The target is a bacterial L-rhamnose mutarotase: MKAPMKAPMKVQRFATVIRLRPEKEAEYRALHSAVWPDVLAALKRANIGNYSIFLRDGLLFSYLEYTGTDYAADTAAIAADAVSREWWALTDPCQRPLDTAAEGQRWAPAEEIFHLD

The starting design is a 67-residue minibinder: DDDDDDDERYKKIEKLRDIIVKIYEKYKKKNPDKVNYKDFKKFMKKRLNKEDLKKAEILIDSYFSPL

Structure prediction before any mutation:
Amino acid sequence: MKAPMKAPMKVQRFATVIRLRPEKEAEYRALHSAVWPDVLAALKRANIGNYSIFLRDGLLFSYLEYTGTDYAADTAAIAADAVSREWWALTDPCQRPLDTAAEGQRWAPAEEIFHLD
Amino acid sequence: DDDDDDDERYKKIEKLRDIIVKIYEKYKKKNPDKVNYKDFKKFMKKRLNKEDLKKAEILIDSYFSPL
């Protein structure tokens, strides 16, 4: 009786928003046409998948799914990854945090108000 | 003026990221087998004041869109 059934895979969904500087749109699109393999590897090590970035009206919307067990540790590991830091040196100037972003926040989290499997 | 605010916010975030990275690298060197956020937070508490720790946790928590 104690877990006789296969449990569904636990997936956490994260949506975040940041502004794209309009004069940097072409550069941002070019960067994302060929994301560096070592950056992609860092994402995979952090248990990130189904990761998309959408652009509308000067806003970047990120959606990703996290399948790990220690989100904050995986986030801290990404933040410290050397190749990822080199990547952000190119993408950070293309972006501006929302005016409503908290102090210290880059991408602002968006609340999930509906989900359908 | 809005551009000046954005540049200043950028620099503050970049500086905080560098601080977190340095602390994480020291933590990882001392704890090579297993990374655990609860333990990493304790490690940060020894090196950051209350205000900086709060900012670091906000950045770590919301920096999960790394592209």

Nothing here is measured in a lab: structures and outcomes alike are computed predictions.

The binder has three helices and a C-terminal tail. Helix 1 runs along the target, forming salt bridges with target Arg85, Asp92 and Arg96, while helices 2 and 3 meet the target helix around Ala72 and Ala76. The tail, residues 63 to 67, reaches into a largely hydrophobic pocket lined by target Leu43, Tyr51, Ile78, Trp87 and Trp88. This design is the first lead.

## Design 1: Arg9Leu, Val35Tyr

Binder Arg9, in helix 1, rests against target Pro97 and hydrogen-bonds to the backbone of target Leu98; binder Val35, in a loop, grazes target Ala73. The prediction classes the pair as affinity-reducing. No reliable bound structure emerges. Leucine cannot make arginine's side-chain hydrogen bond, which may contribute.

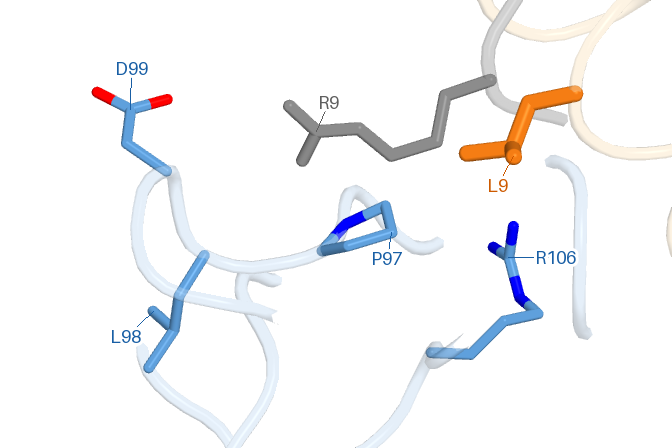
Arg9Leu, old side chain gray and new orange, with target Pro97, Leu98, Asp99 and Arg106 in blue. Each close-up shows one of several predicted models, with close polar atoms joined by dashes; the text follows the consensus of the predictions, so the two can differ.

## Design 2: Arg9His, Ile13Trp, Tyr24Gln

Along binder helix 1, Arg9 meets target Pro97 and Leu98, Ile13 touches target Gly104 and Arg106, and Tyr24 covers target Ala76, Ala77 and Ala80. The variant is predicted to associate less readily than the current lead. Its placement is uncertain, but polar glutamine is plausibly a poor cover for the alanine patch.

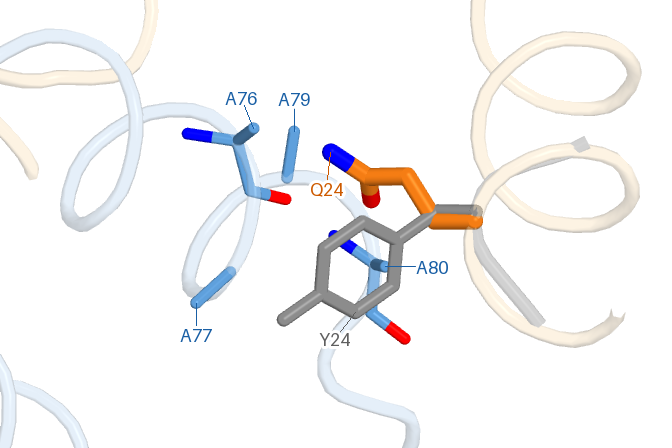
Tyr24Gln, overlaid on the earlier pose, with target Ala76, Ala77 and Ala80.

## Design 3: Ile13Leu, Lys55Asp, Ile60Leu

Binder Ile13 sits against target Gly104 and Arg106. In helix 3, Lys55 forms a salt bridge with target Glu103, and Ile60 touches target Thr75 and Ala76. Compared with the current lead, these swaps are predicted to reduce affinity. The new contacts cannot be established, though an aspartate facing target Glu103 would likely turn attraction into repulsion.

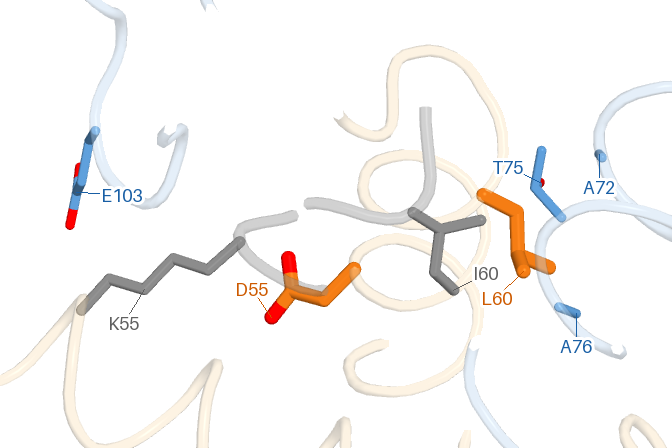
Ile60Leu and Lys55Asp with target Thr75, Ala76 and Glu103.

## Design 4: Arg9Leu, Asp18Lys

Binder Arg9 hydrogen-bonds to target Leu98, and Asp18, further along helix 1, pairs with target Arg85. This mutant is computed to be affinity-reducing. With no dependable pose, the reason is an inference: leucine gives up a hydrogen bond, and lysine brings positive charge toward an arginine.

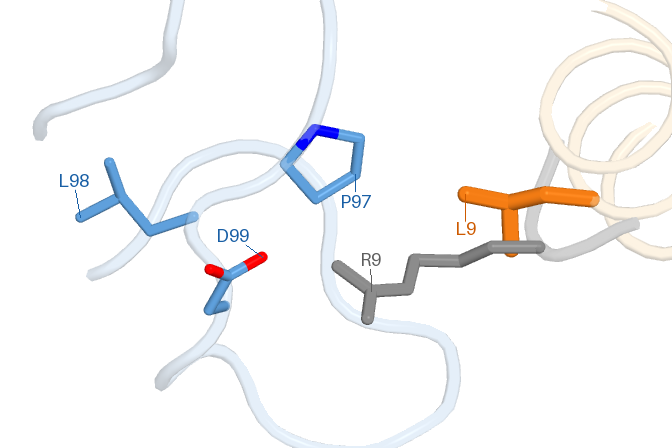
Arg9Leu with target Pro97, Leu98 and Asp99.

## Design 5: Val21Thr, Tyr24Arg

Binder Val21, in helix 1, touches target Ala80 and Arg85, while Tyr24 lies over the target's alanine patch. The variant is expected to bind less readily than the current lead. It finds no convincing position. Both swaps add polarity against a mostly nonpolar surface, a possible cause.

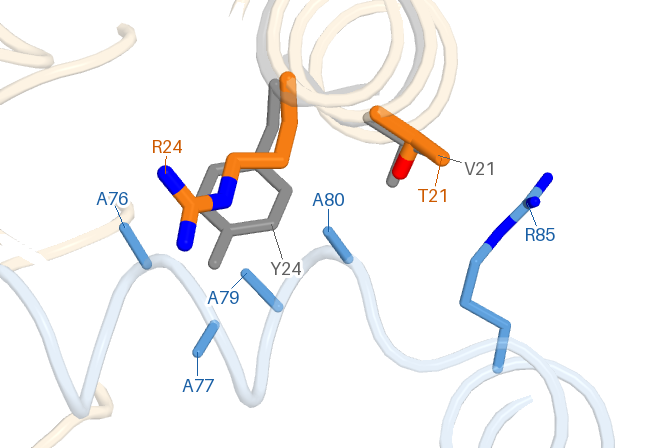
Tyr24Arg and Val21Thr, overlaid on the earlier pose, with target Ala76, Ala77, Ala80 and Arg85.

## Design 6: Tyr24Phe, Val35Ala

Binder Tyr24 covers target Ala76, Ala77 and Ala80, and Val35 only brushes target Ala73. The swaps are predicted to lower affinity relative to the current lead. The bound arrangement is unresolved, and the earlier contacts do not explain the loss, since phenylalanine keeps the ring.

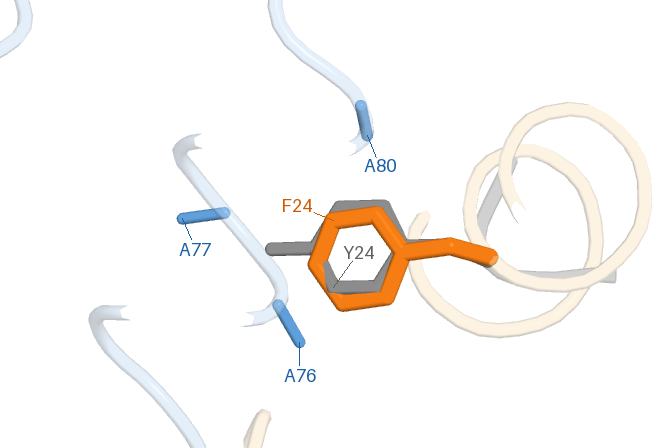
Tyr24Phe with target Ala76, Ala77 and Ala80.

## Design 7: Ile13Phe, Val21Ala, Tyr63Phe

Binder Ile13 touches target Gly104 and Arg106, Val21 touches target Ala80 and Arg85, and the tail's Tyr63 leans on target Trp88. The prediction classes this mutant as strongly affinity-enhancing, and it becomes the current lead.

Binder Phe13 and Ala21 keep the same partners, while Phe63 has no consistent one. Binder Tyr10 gains a hydrogen bond to target Asp92, and Ile60 gains contact with target Ala72 and a backbone hydrogen bond to target Thr75; binder Asp6 loses its salt bridge to target Arg96. The altered bulk may let the helices settle better, but no single swap can be credited.

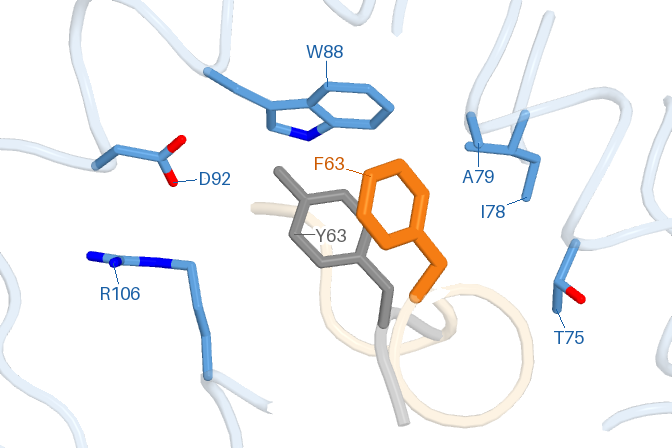
Tyr63Phe with target Thr75, Ile78, Trp88 and Asp92.

## Design 8: Phe13Gln, Phe64Leu

Binder Phe13 lies against target Gly104 and Arg106, and the tail's Phe64 now touches target Ile78. The variant is modelled as associating less readily than the current lead. Binder Gln13 hydrogen-bonds to the backbone of target Gly104, and Leu64 meets target Phe14, Thr16, Tyr71 and Pro109. However, binder Tyr10 loses its hydrogen bond and binder Arg17 approaches the like-charged target Arg106, which may outweigh those gains.

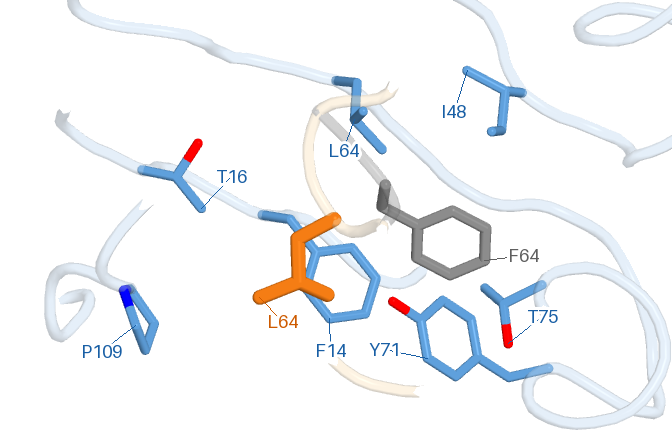
Phe64Leu with target Phe14, Thr16, Tyr71 and Pro109.

## Design 9: Ile60Leu, Asp61Lys

Binder Ile60 touches target Ala72 and Ala76 and makes a backbone hydrogen bond to target Thr75; its neighbor Asp61 skims target Tyr71 and Ala72. Compared with the current lead, the pair is predicted to enhance affinity, and both swaps carry forward.

Binder Leu60 keeps that bond and rests on target Thr75 and Ala76, Lys61 stays peripheral, and Leu67 gains a backbone hydrogen bond to target Trp87. Leucine may fit better, or lysine may suit nearby target Asp70. Design 3 also contains Ile60Leu, so its loss more likely reflects its other swaps or its background.

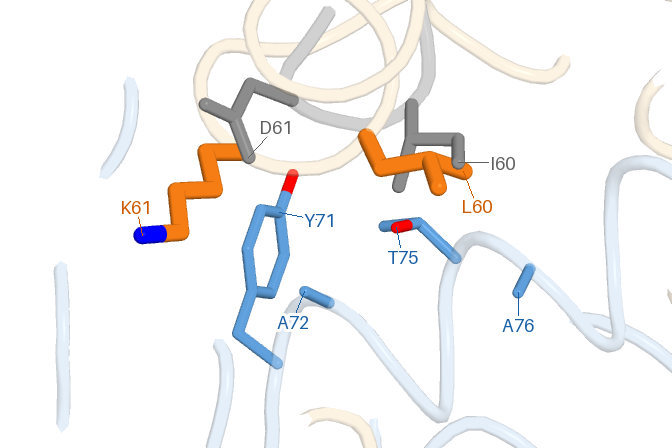
Ile60Leu and Asp61Lys with target Tyr71, Ala72, Thr75 and Ala76.

## Design 10: Ala21Val, Val35Tyr, Leu67Ile

Binder Ala21 touches target Ala80 and Arg85, and Val35 grazes target Asp70. The terminal Leu67 nestles among the target's Val35, Leu43, Tyr51 and Trp87, also making backbone hydrogen bonds. The mutant is computed to be strongly affinity-reducing. No trustworthy complex results. Isoleucine branches closer to the backbone and may fit the pocket poorly, though either companion swap could contribute.

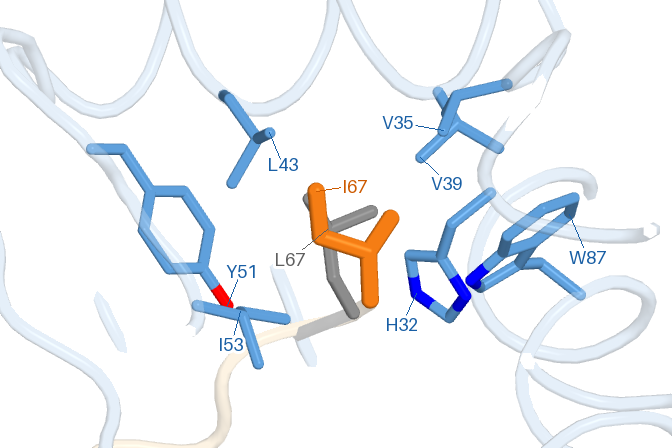
Leu67Ile with target His32, Leu43, Tyr51 and Trp87.

## Design 11: Tyr10Asn, Tyr37Trp

Binder Tyr10, in helix 1, hydrogen-bonds to target Asp92 and touches target Arg106. Tyr37, in helix 2, covers target Ala72 and Ala73, with a backbone hydrogen bond to target Asp70. The variant is predicted to associate about as readily as the current lead, which stays. Binder Asn10 hydrogen-bonds to target Arg106, perhaps an even trade, and Trp37 retains the backbone bond and contact with target Ala72.

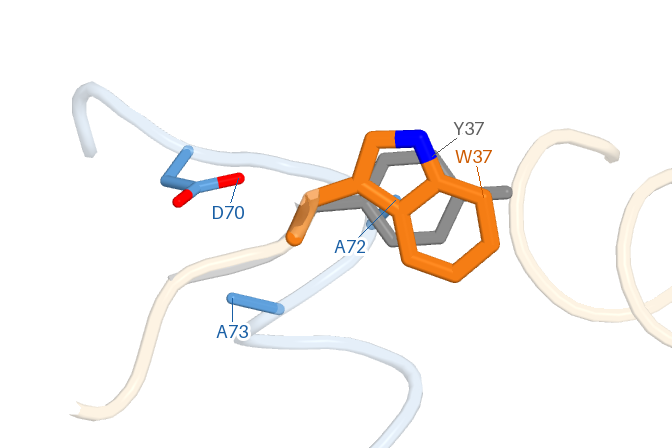
Tyr37Trp with target Asp70, Ala72 and Ala73.

## Design 12: Phe13Ile, Leu67Gly

Binder Phe13 contacts target Gly104 and Arg106, and Leu67 occupies the hydrophobic pocket. These swaps are predicted to reduce affinity greatly against the current lead. Binder Ile13 keeps only target Arg106, and Tyr10 loses its hydrogen bond. Binder Gly67 makes backbone hydrogen bonds to target Tyr28, Tyr51 and Gln95, but these probably cannot replace a buried leucine side chain.

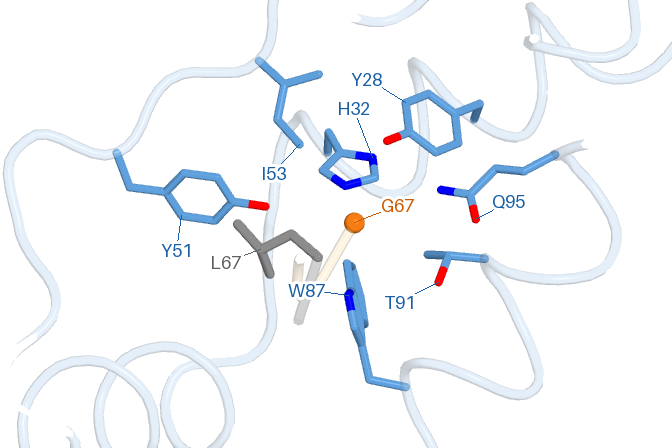
Leu67Gly with target Tyr28, Tyr51, Trp87 and Gln95.

## Design 13: Arg17Tyr, Tyr37Val

Binder Arg17, in helix 1, lies on target Trp88 and forms a salt bridge with target Asp92; Tyr37 meets target Asp70, Ala72 and Ala73. The predicted effect is strongly affinity-reducing. The binder cannot be placed with confidence. Losing the salt bridge is a plausible cause, as is losing the ring at position 37.

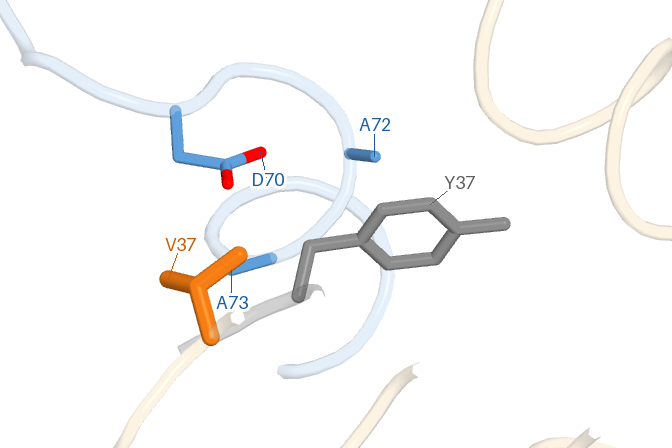
Tyr37Val with target Asp70, Ala72 and Ala73.

## Design 14: Lys30Ile, Pro66Phe

Binder Lys30, in helix 1, has no lasting target contact. The tail's Pro66 touches target Leu43, Tyr51 and Trp88, with a backbone hydrogen bond to the last. The variant is predicted to associate more readily than the current lead and replaces it.

Binder Phe66 keeps that bond and contacts target Leu43, Ile48, Tyr51, Leu64, Thr75 and Ile78. Nearby, binder Phe63 gains contact with target Trp88 and a backbone hydrogen bond to target Tyr71. Since Ile30 stays off the interface, better filling of the pocket is the likelier explanation, although neither swap is tested alone.

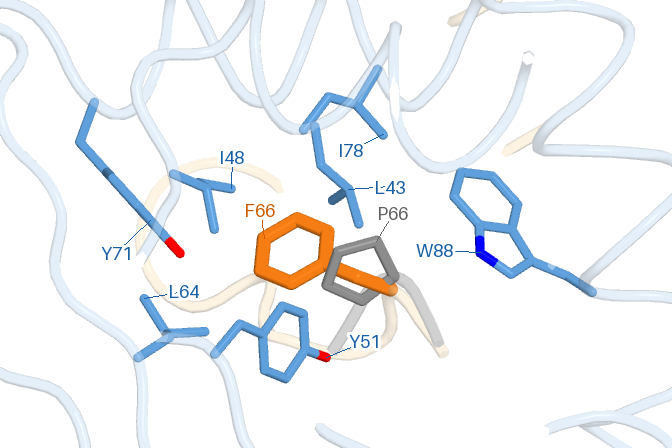
Pro66Phe with target Leu43, Ile48, Tyr51, Leu64 and Ile78.

## Design 15: Leu60Lys, Lys61Gly, Phe63Ala

Binder Leu60 rests on target Thr75 and Ala76, Lys61 brushes target Tyr71 and Ala72, and Phe63 engages target Tyr71, Thr75 and Trp88. Compared with the current lead, the swaps are predicted to reduce affinity sharply. Binder Lys60 touches only target Ala72, Gly61 has no stable partner, and Ala63 shifts to target Pro109. The backbone bonds at binder positions 60 and 63 disappear and helix 1 loses contacts, suggesting that this segment helps seat the whole binder.

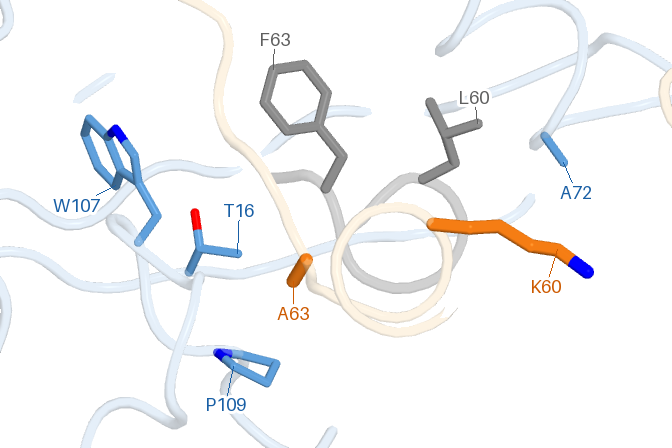
Phe63Ala and Leu60Lys, with the old binder overlaid on the new pose, beside target Thr16, Ala72, Trp107 and Pro109.

## Design 16: Glu25Arg, Phe40Trp

Binder Glu25, in helix 1, lightly contacts target Ala80 and Arg85, and Phe40, in helix 2, sits on target Ala76. The prediction classes the pair as strongly affinity-reducing. Binder Arg25 lies near target Arg85, Trp40 scarcely reaches target Ala76, and binder Ala21 and Tyr37 lose some contact. Charge repulsion and an oversized ring may both contribute.

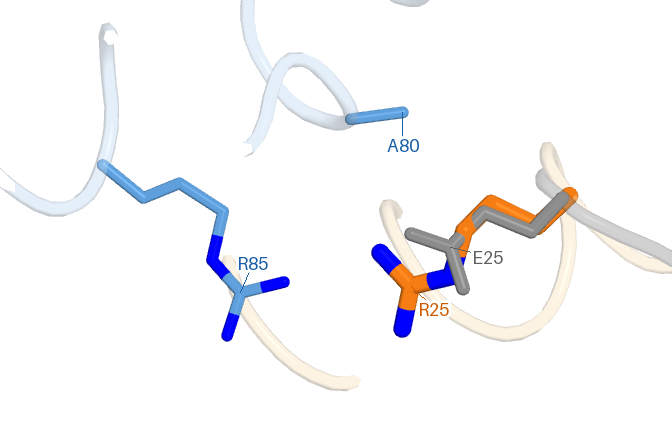
Glu25Arg with target Ala80 and Arg85.

## What the target wants

The best overall is design 14, predicted to bind far better than the start. It carries Ile13Phe, Val21Ala, Lys30Ile, Ile60Leu, Asp61Lys, Tyr63Phe and Pro66Phe.

Its sequence is: DDDDDDDERYKKFEKLRDIIAKIYEKYKKINPDKVNYKDFKKFMKKRLNKEDLKKAEILLKSFFSFL

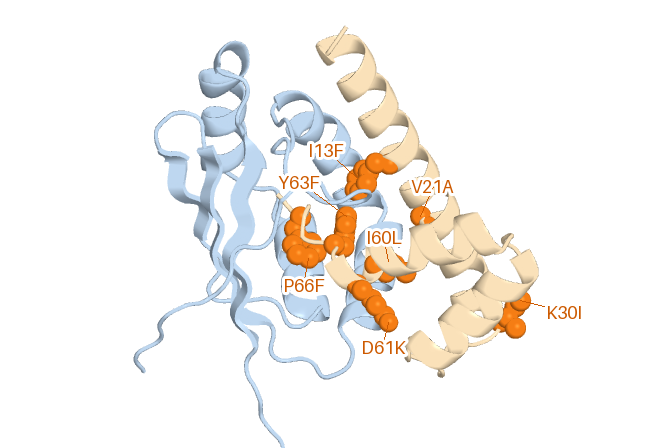
The final complex, target pale blue and binder pale orange, with side chains that differ from the start as orange spheres.

Because every design combines swaps, preferences at single positions are inferences. The predictions favor a hydrophobic binder tail that fills the pocket while its backbone makes hydrogen bonds: phenylalanine at 63, 64 and 66, and leucine at 67. Against the target's alanine-rich helix, they favor binder Tyr24, Phe40 and Leu60, a small residue at 21, and an aromatic ring at 37.

On binder helix 1, they favor Phe13 against target Arg106, Arg17 paired with target Asp92, and Asp18 paired with target Arg85. Position 10 appears to accept another hydrogen-bonding side chain.

The predictions disfavor positive charge at binder positions 18 and 25, near target Arg85, and possibly negative charge at 55. They also weigh against replacing the side chains at 13, 24 or 60 with flexible polar ones, enlarging Phe40, stripping the ring from 37 or 63, and shortening or reshaping Leu67.